An aspartate near the C-terminus of the target, a shikimate kinase from Spirochaetota, placed a negative charge beside a patch of hydrophobic side chains. The starting design, a 64-residue minibinder, lay across this site with two helices. Every structure and every conclusion about binding described here came from computational prediction, not from measurement.

Target sequence: MTHSGNIILLGMKHAGKTTVGKQLAKSLNRPFFDTDDCIRELSGKTPRELWAKEGAPLMMHWETKACEQVLKEYSTNNPNGSYCVLATGGGIADNTDACTILSKAGTLIFLSTELEILFERIQASAQKDGCLPPFLQGPDPHNAFNELFSRRTPIYAKLATVSIETGRNSPPQILKKIMDLLTDV

Starting binder sequence: MSREEIRAELRRLKQRKQALIARLQQIPRENPPGDEEGAEEAERLRAEIQRAFDRRQRLKEELQ

Modelled complex:
């Protein structure tokens, strides 16, 4: 199955972007990239480490560089026709420069997951890791997450070519919906 | 709707959605500060794409 252009996945952390993106890339026989991994490769630090050291501006600087590097090589203007699947970090919504790059680079799909489902996943992840993410360690983690969710969700929706409501669907079920979007027949 | 009518509508909506995506991709993606017509058309196209996709998903559920 051949699909024109890059496929870029947007959404909150725990929406399934990386898992679905890897499965999609395998199905399309394309390389898969994750902006967080690209940031680590370019800067030598994870996004969390960059944020902790110098805050949002440093993290966003490397995030923009990561997007530029991947999408320059896999440009829709590339005469070789090589395309990728790119999963973005949840913070991409706050990075206007990166969003501008992404909006020109392919088909943008927002994996839209309900707030309570995401929060359940955050809590499950925190039990395995031993703590909530630092951003959520204040006195009201649900409200802090709700504020982040409410701010970012409209931005993803406005950027996206299409939003796909994930609900509690498994990654293969979400992949099936994406493949329905992408196939010519 | 009969099952065959649903399948025909699914095919029509898929073709419509793909045509809308192709048109959306041809609107300039540079930041044209004075091109409000392009931005408004892009927004309308995204809404149409979303409606076609959502209707396809609902009709596929009806075939189950």
């Amino acid at each position: 199955m051949t699909h024109s252009g890059n496929i870029i996945l947007l959404g909150m952390k725990h929406a399934g972007k990386t898992t679905v993106g890897k499965q999609l890339a395998k199905s399309l026989n394309r390389p898969f990239f994750d902006t967080d991994d690209c940031i680590r490769e370019l800067s030598g630090k994870t996004p969390r480490e960059l944020w902790a050291k110098e805050g949002a501006p440093l993290m966003m600087h490397w995030e923009t560089k990561a997007c530029e590097q991947v999408l320059k090589e896999y440009s829709t203007n590339n005469p070789n026709g090589s395309y990728c699947v790119l999963a973005t970090g949840g913070g991409i919504a706050d990075n206007t420069d990166a969003c501008t790059i992404l909006s020109k680079a392919g088909t943008l799909i927002f994996l839209s997951t309900e707030l309570e489902i995401l929060f359940e996943r955050i809590q499950a992840s925190a039990q395995k890791d031993g703590c909530l993410p630092p951003f959520l360690q204040g006195p009201d983690p649900h409200n802090a997450f709700n504020e982040l969710f409410s701010r970012r969700t409209p931005i993803y929706a406005k950027l996206a070519t299409v939003s796909i409501e994930t609900g509690r669907n498994s990654p293969p079920q979400i992949l099936k919906k994406i493949m329905d979007l992408l196939t010519d027949v | 709707m009969s099952r065959e009518e649903i399948r025909a509508e699914l095919r029509r909506l898929k073709q419509r959605k793909q045509a809308l995506i192709a048109r959306l991709q041809q609107i300039p993606r540079e930041n044209p500060p004075g091109d409000e017509e392009g931005a408004e058309e892009a927004e309308r196209l995204r809404a149409e794409i979303q409606r076609a996709f959502d209707r396809r998903q609902r009709l596929k559920e009806e075939l189950q």

That aspartate, D180, met binder residues K17, R56, Q57 and K60, while the binder's F53 covered the neighbouring patch. Each variant was built from the best design so far, the incumbent, and compared with it.

## Variant 1: Q18K/Q57E/K60L

Binder Q18 had hydrogen-bonded to the backbone of target T183 and D184, while Q57 and K60 held target D180 by a hydrogen bond and a salt bridge, respectively. Predicted affinity fell sharply, and the binder could not be placed reliably. Removing partners of D180 while adding a nearby negative charge was a plausible cause, although the mutations were not separated.

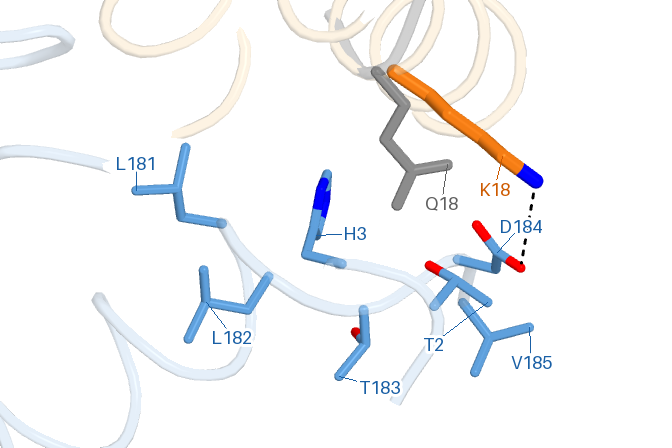
Q18K near target T183 and D184, with the old side chain gray, the new one orange and target residues blue. The close-ups each come from a single predicted structure, whose polar contacts are dashed; the discussion ignores those that don't recur across predictions.

## Variant 2: F53W

On the binder's second helix, F53 had rested against target V162, I164, K177 and L181. Tryptophan brought a large fall in predicted affinity. No dependable binding geometry emerged, suggesting that the larger ring system did not fit the patch.

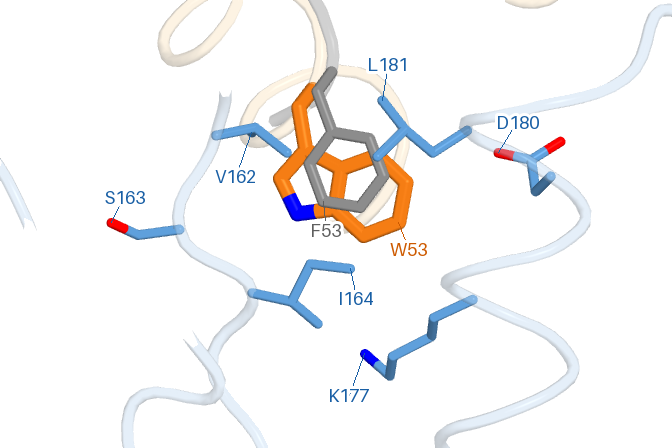
F53W among target V162, I164, K177 and L181.

## Variant 3: K17W/F53D/K60R

Binder K17 had contacted target L181 and the D180 backbone, F53 the hydrophobic patch, and K60 the D180 carboxylate. Predicted affinity dropped steeply, leaving the complex ill-defined. Burying an aspartate against nonpolar side chains was probably costly, but the other mutations may have contributed.

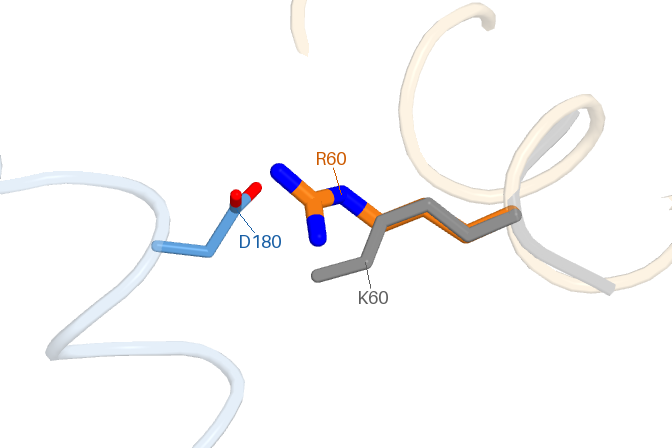
K60R beside target D180, with the variant laid onto the earlier design's pose.

## Variant 4: Q57K

Lysine replaced the second-helix glutamine that had hydrogen-bonded to target D180. The result was a large fall in predicted affinity, with no trustworthy pose. Although lysine can pair with aspartate, the target's K177 was also nearby and might have repelled it.

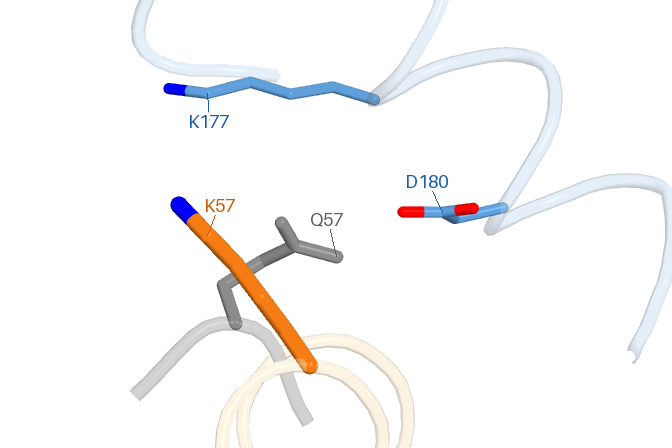
Q57K near target K177 and D180.

## Variant 5: Q18K

Binder Q18, the first-helix partner of the target backbone at T183 and D184, was now mutated alone. Predicted affinity was essentially unchanged, and the starting design remained the incumbent. The lysine only grazed D184, while binder R46 gained a hydrogen bond to the backbone of target K158. This tolerance pointed to Q57E, K60L or both as the problem in variant 1.

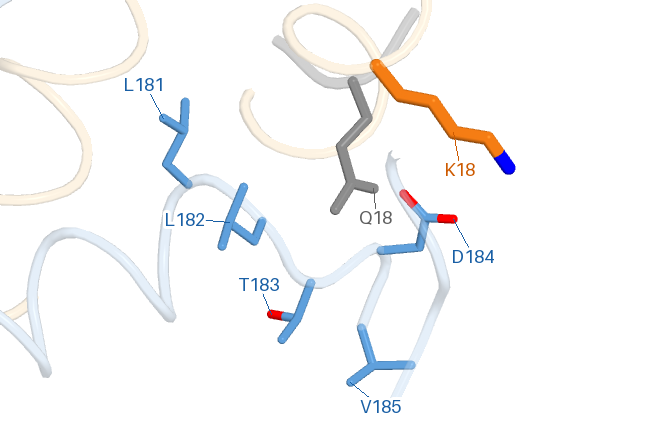
Q18K alongside target L181, T183 and D184.

## Variant 6: K17Q

In the first helix, K17 had hydrogen-bonded to the backbone of target D180 and leaned on L181. With glutamine, predicted affinity rose, and this variant became the incumbent.

Q17 kept only the L181 contact, but binder K14 gained hydrogen bonds to the backbone of target D180, L181 and T183. Binder Q18 let go of T183 and D184. Removing a neighbouring positive charge may have let K14 settle among the carbonyls exposed at the end of the target helix.

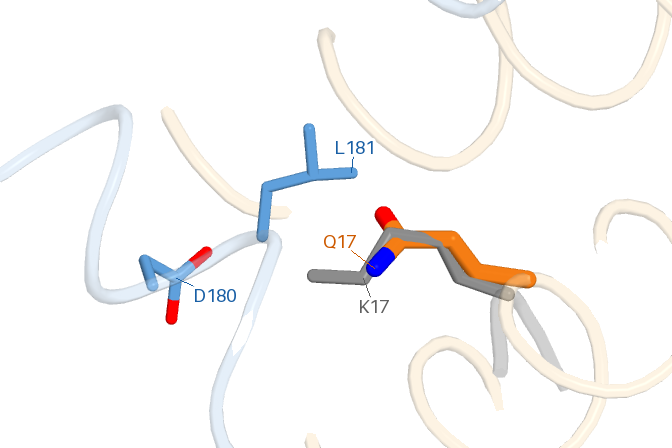
K17Q beside target D180 and L181.

## Variant 7: Q18E/P28I/I49L

In the incumbent, Q18 hydrogen-bonded to the backbone of target L181, P28 brushed target K104, and I49 lightly touched target T161 and V162. Predicted affinity fell substantially when all three changed.

I28 lay against S103 and K104, and L49 against T161, but E18 sat close to the like-charged target D184. Binder Q17 lost its packing with L181, as did I21 and L24 with T161. Repulsion may have displaced the first helix, though Q18E was not tested alone.

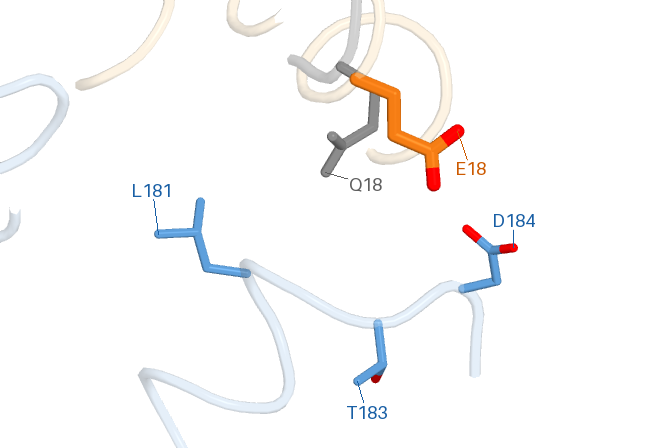
Q18E near target L181, T183 and D184.

## Variant 8: R46W

R46, in the binder's second helix, had lain against target K158 and hydrogen-bonded to its backbone. Predicted affinity fell far below the incumbent's, and the binder's position became uncertain. A rigid, bulky indole presumably could not approach the backbone as a flexible polar side chain could.

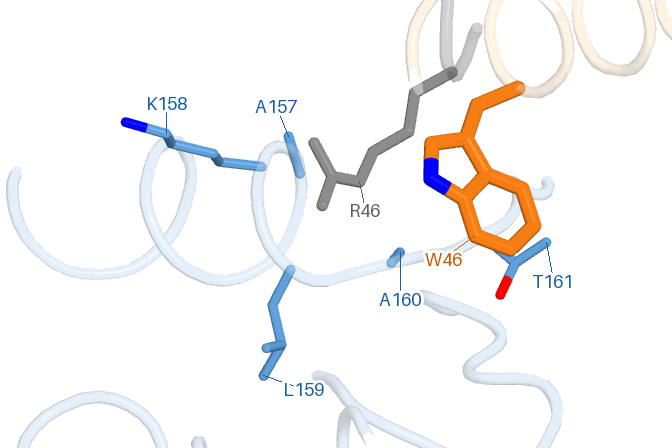
R46W beside target K158, L159 and A160.

## Variant 9: K14E/Q17R/R46A

Binder K14 had bonded to the target backbone at D180, L181 and T183, Q17 had touched L181, and R46 had engaged K158. A severe fall in predicted affinity followed, without a credible pose. Glutamate and alanine side chains cannot donate those hydrogen bonds, which offered a likely explanation without singling out any mutation.

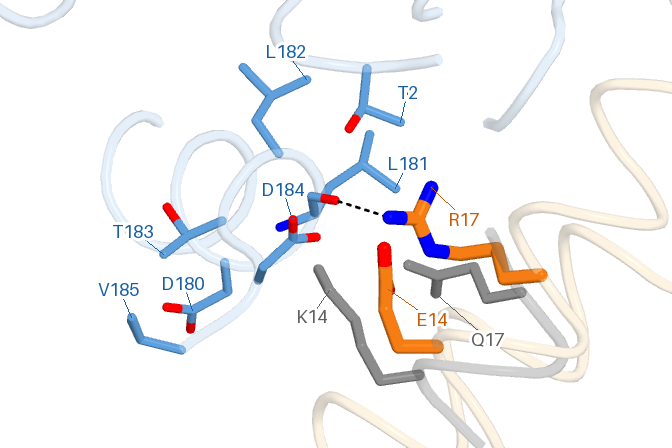
K14E and Q17R near target D180, L181, T183 and D184.

## Variant 10: R56K

The second-helix residue R56 had formed a salt bridge with target D180. Predicted affinity fell with lysine in its place. K56 bonded to the D180 backbone instead, while binder K14 and Q18 lost their hydrogen bonds to the backbone of D180 and L181, respectively. Arginine's reach and broad guanidinium group seemed to matter beyond its charge.

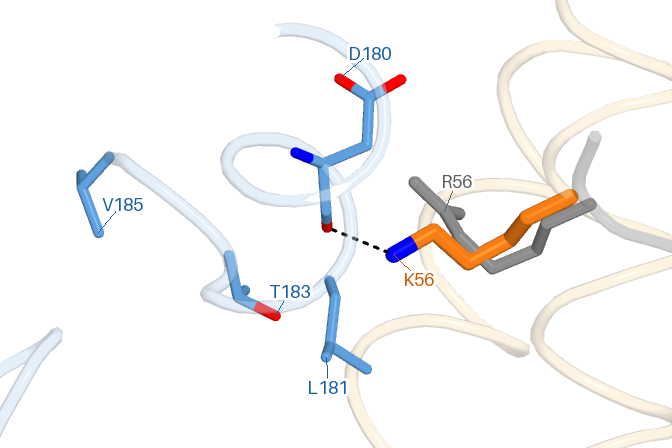
R56K near target D180 and L181.

## Variant 11: P28M

Near the end of the first helix, P28 had made only glancing contact with target K104. Methionine raised predicted affinity and joined K17Q in the incumbent. M28 nestled against target S103, so its longer side chain probably filled space at the edge of the interface; removing proline may also have steadied the helix.

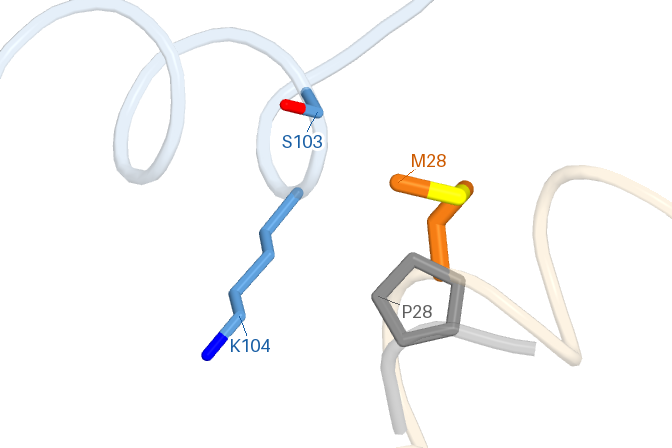
P28M beside target S103 and K104.

## Variant 12: I21M/R46H/Q50L

Binder I21 had rested on target T161, while R46 hydrogen-bonded to the target backbone at K158 and A160, and Q50 did so at S163. Predicted affinity dropped markedly, and no convincing complex was modelled. Leucine's inability to replace the Q50 hydrogen bond was one possible cause, inseparable here from the other mutations.

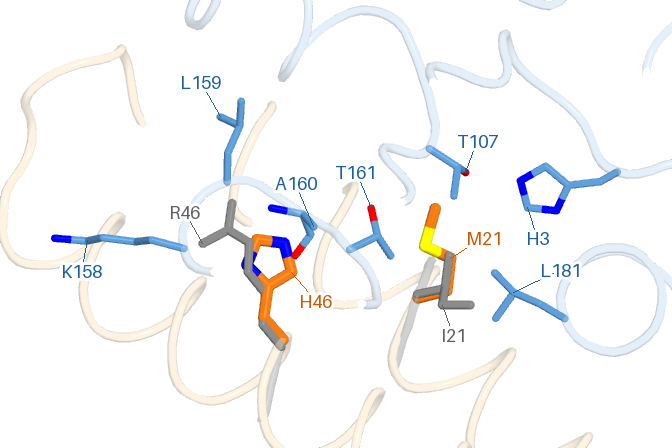
R46H and I21M near target K158, A160 and T161, with the variant laid onto the earlier design's pose.

## Variant 13: R46Q

Glutamine replaced R46, the binder's hydrogen-bond donor to the backbone of target K158 and A160. Predicted affinity held about level, so the incumbent kept arginine. Q46 bonded to the same residues, implying that a flexible donor mattered more here than positive charge.

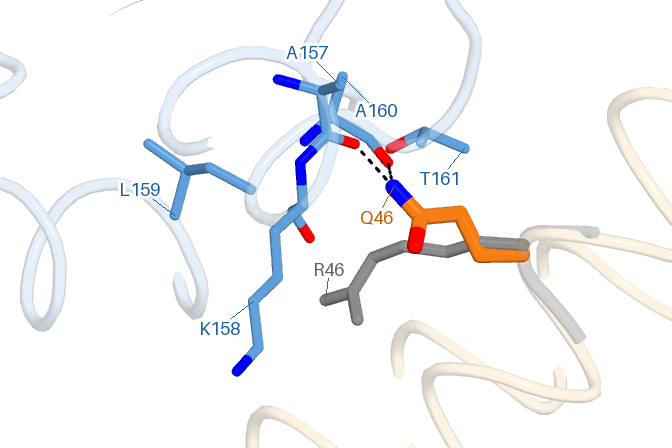
R46Q alongside target K158 and A160.

## Variant 14: E4A/Q25N/N31K

In the first helix, E4 had no persistent target contact and Q25 hydrogen-bonded to target T107; the loop residue N31 scarcely reached target K104. Predicted affinity rose, and all three mutations were carried forward.

N25 kept the T107 bond and added one to the backbone of target S4, K31 bonded to K104 through its own backbone, and A4 still lacked a steady contact. Binder K14 gained a salt bridge with target D180 but lost its L181 hydrogen bond, and F53 lost contact with target K177. The new polar contacts may have outweighed these losses, though no single mutation could be credited.

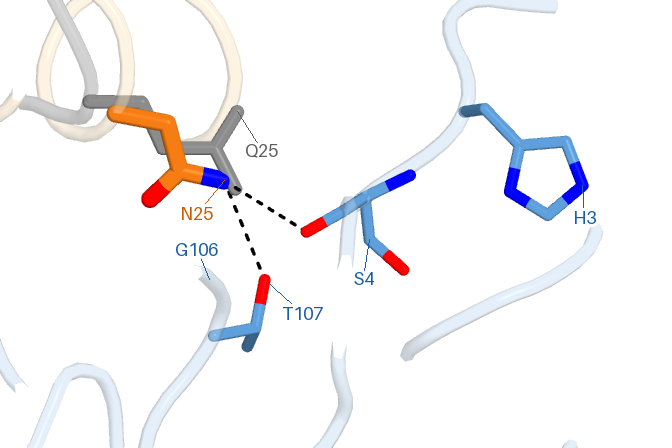
Q25N near target S4 and T107.

## Variant 15: Q18K

Lysine was tried again at binder Q18, which now hydrogen-bonded to the backbone of target L181. There was no appreciable change in predicted affinity, and the incumbent stood. K18 formed a salt bridge with target D184, and binder K14 reached the backbone of target V185. These gains perhaps only compensated for the lost glutamine bond.

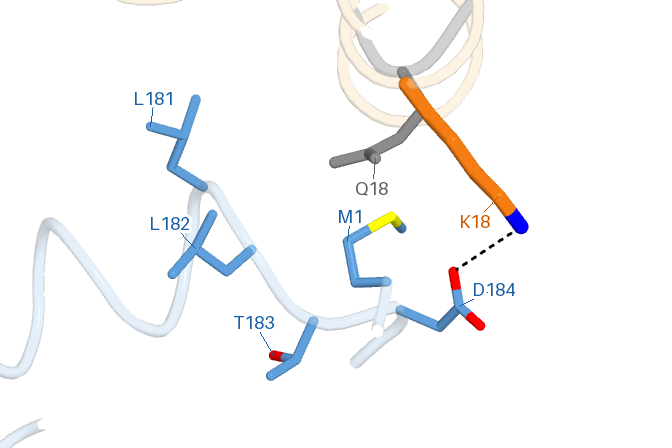
Q18K near target L181 and D184.

## Variant 16: F53M

The incumbent's F53 covered target V162, I164 and L181. With methionine, predicted affinity fell heavily. M53 retained only V162, while binder N25 lost its bond to target S4 and Q50 its packing against target S163. Since tryptophan had also fared poorly, the patch appeared to require the size and shape of a phenyl ring as well as hydrophobicity.

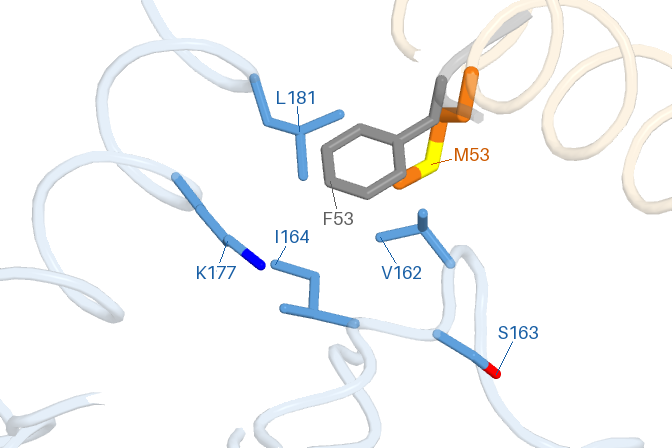
F53M among target V162, I164 and L181.

## The final design and the target's preferences

The best design was variant 14, carrying E4A/K17Q/Q25N/P28M/N31K. Its predicted affinity was far above that of the starting design, and its interface was modelled with confidence.

Final binder sequence: MSRAEIRAELRRLKQRQQALIARLNQIMREKPPGDEEGAEEAERLRAEIQRAFDRRQRLKEELQ

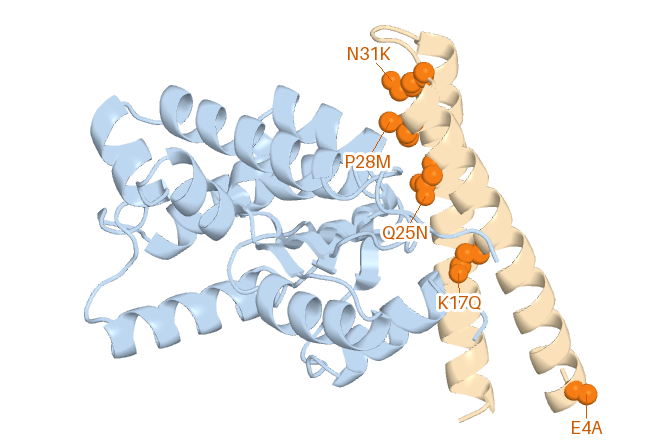
The final complex, with the target pale blue, the binder pale orange and side chains that differ from the start as orange spheres.

On the binder's second helix, the predictions favoured phenylalanine at 53 over target V162, I164 and L181, with arginine at 56 and lysine at 60 paired to target D180. Glutamine suited position 57, beside target K177. Flexible hydrogen-bond donors faced the target backbone: arginine or glutamine at 46, and glutamine at 50.

On the first helix, they favoured lysine at 14 against the end of the target helix, a neutral glutamine at 17, and either glutamine or lysine at 18. Methionine at 28 and asparagine at 25 extended the interface to target S103 and S4. The evidence for positions 14, 25, 50 and 60 was weaker, since they changed only in combination.

The predictions disfavoured each replacement tried for F53, tryptophan at 46, and lysine at 56 or 57. Less directly, they also argued against acidic side chains at 14, 18 or 57, close to the target's D180 and D184.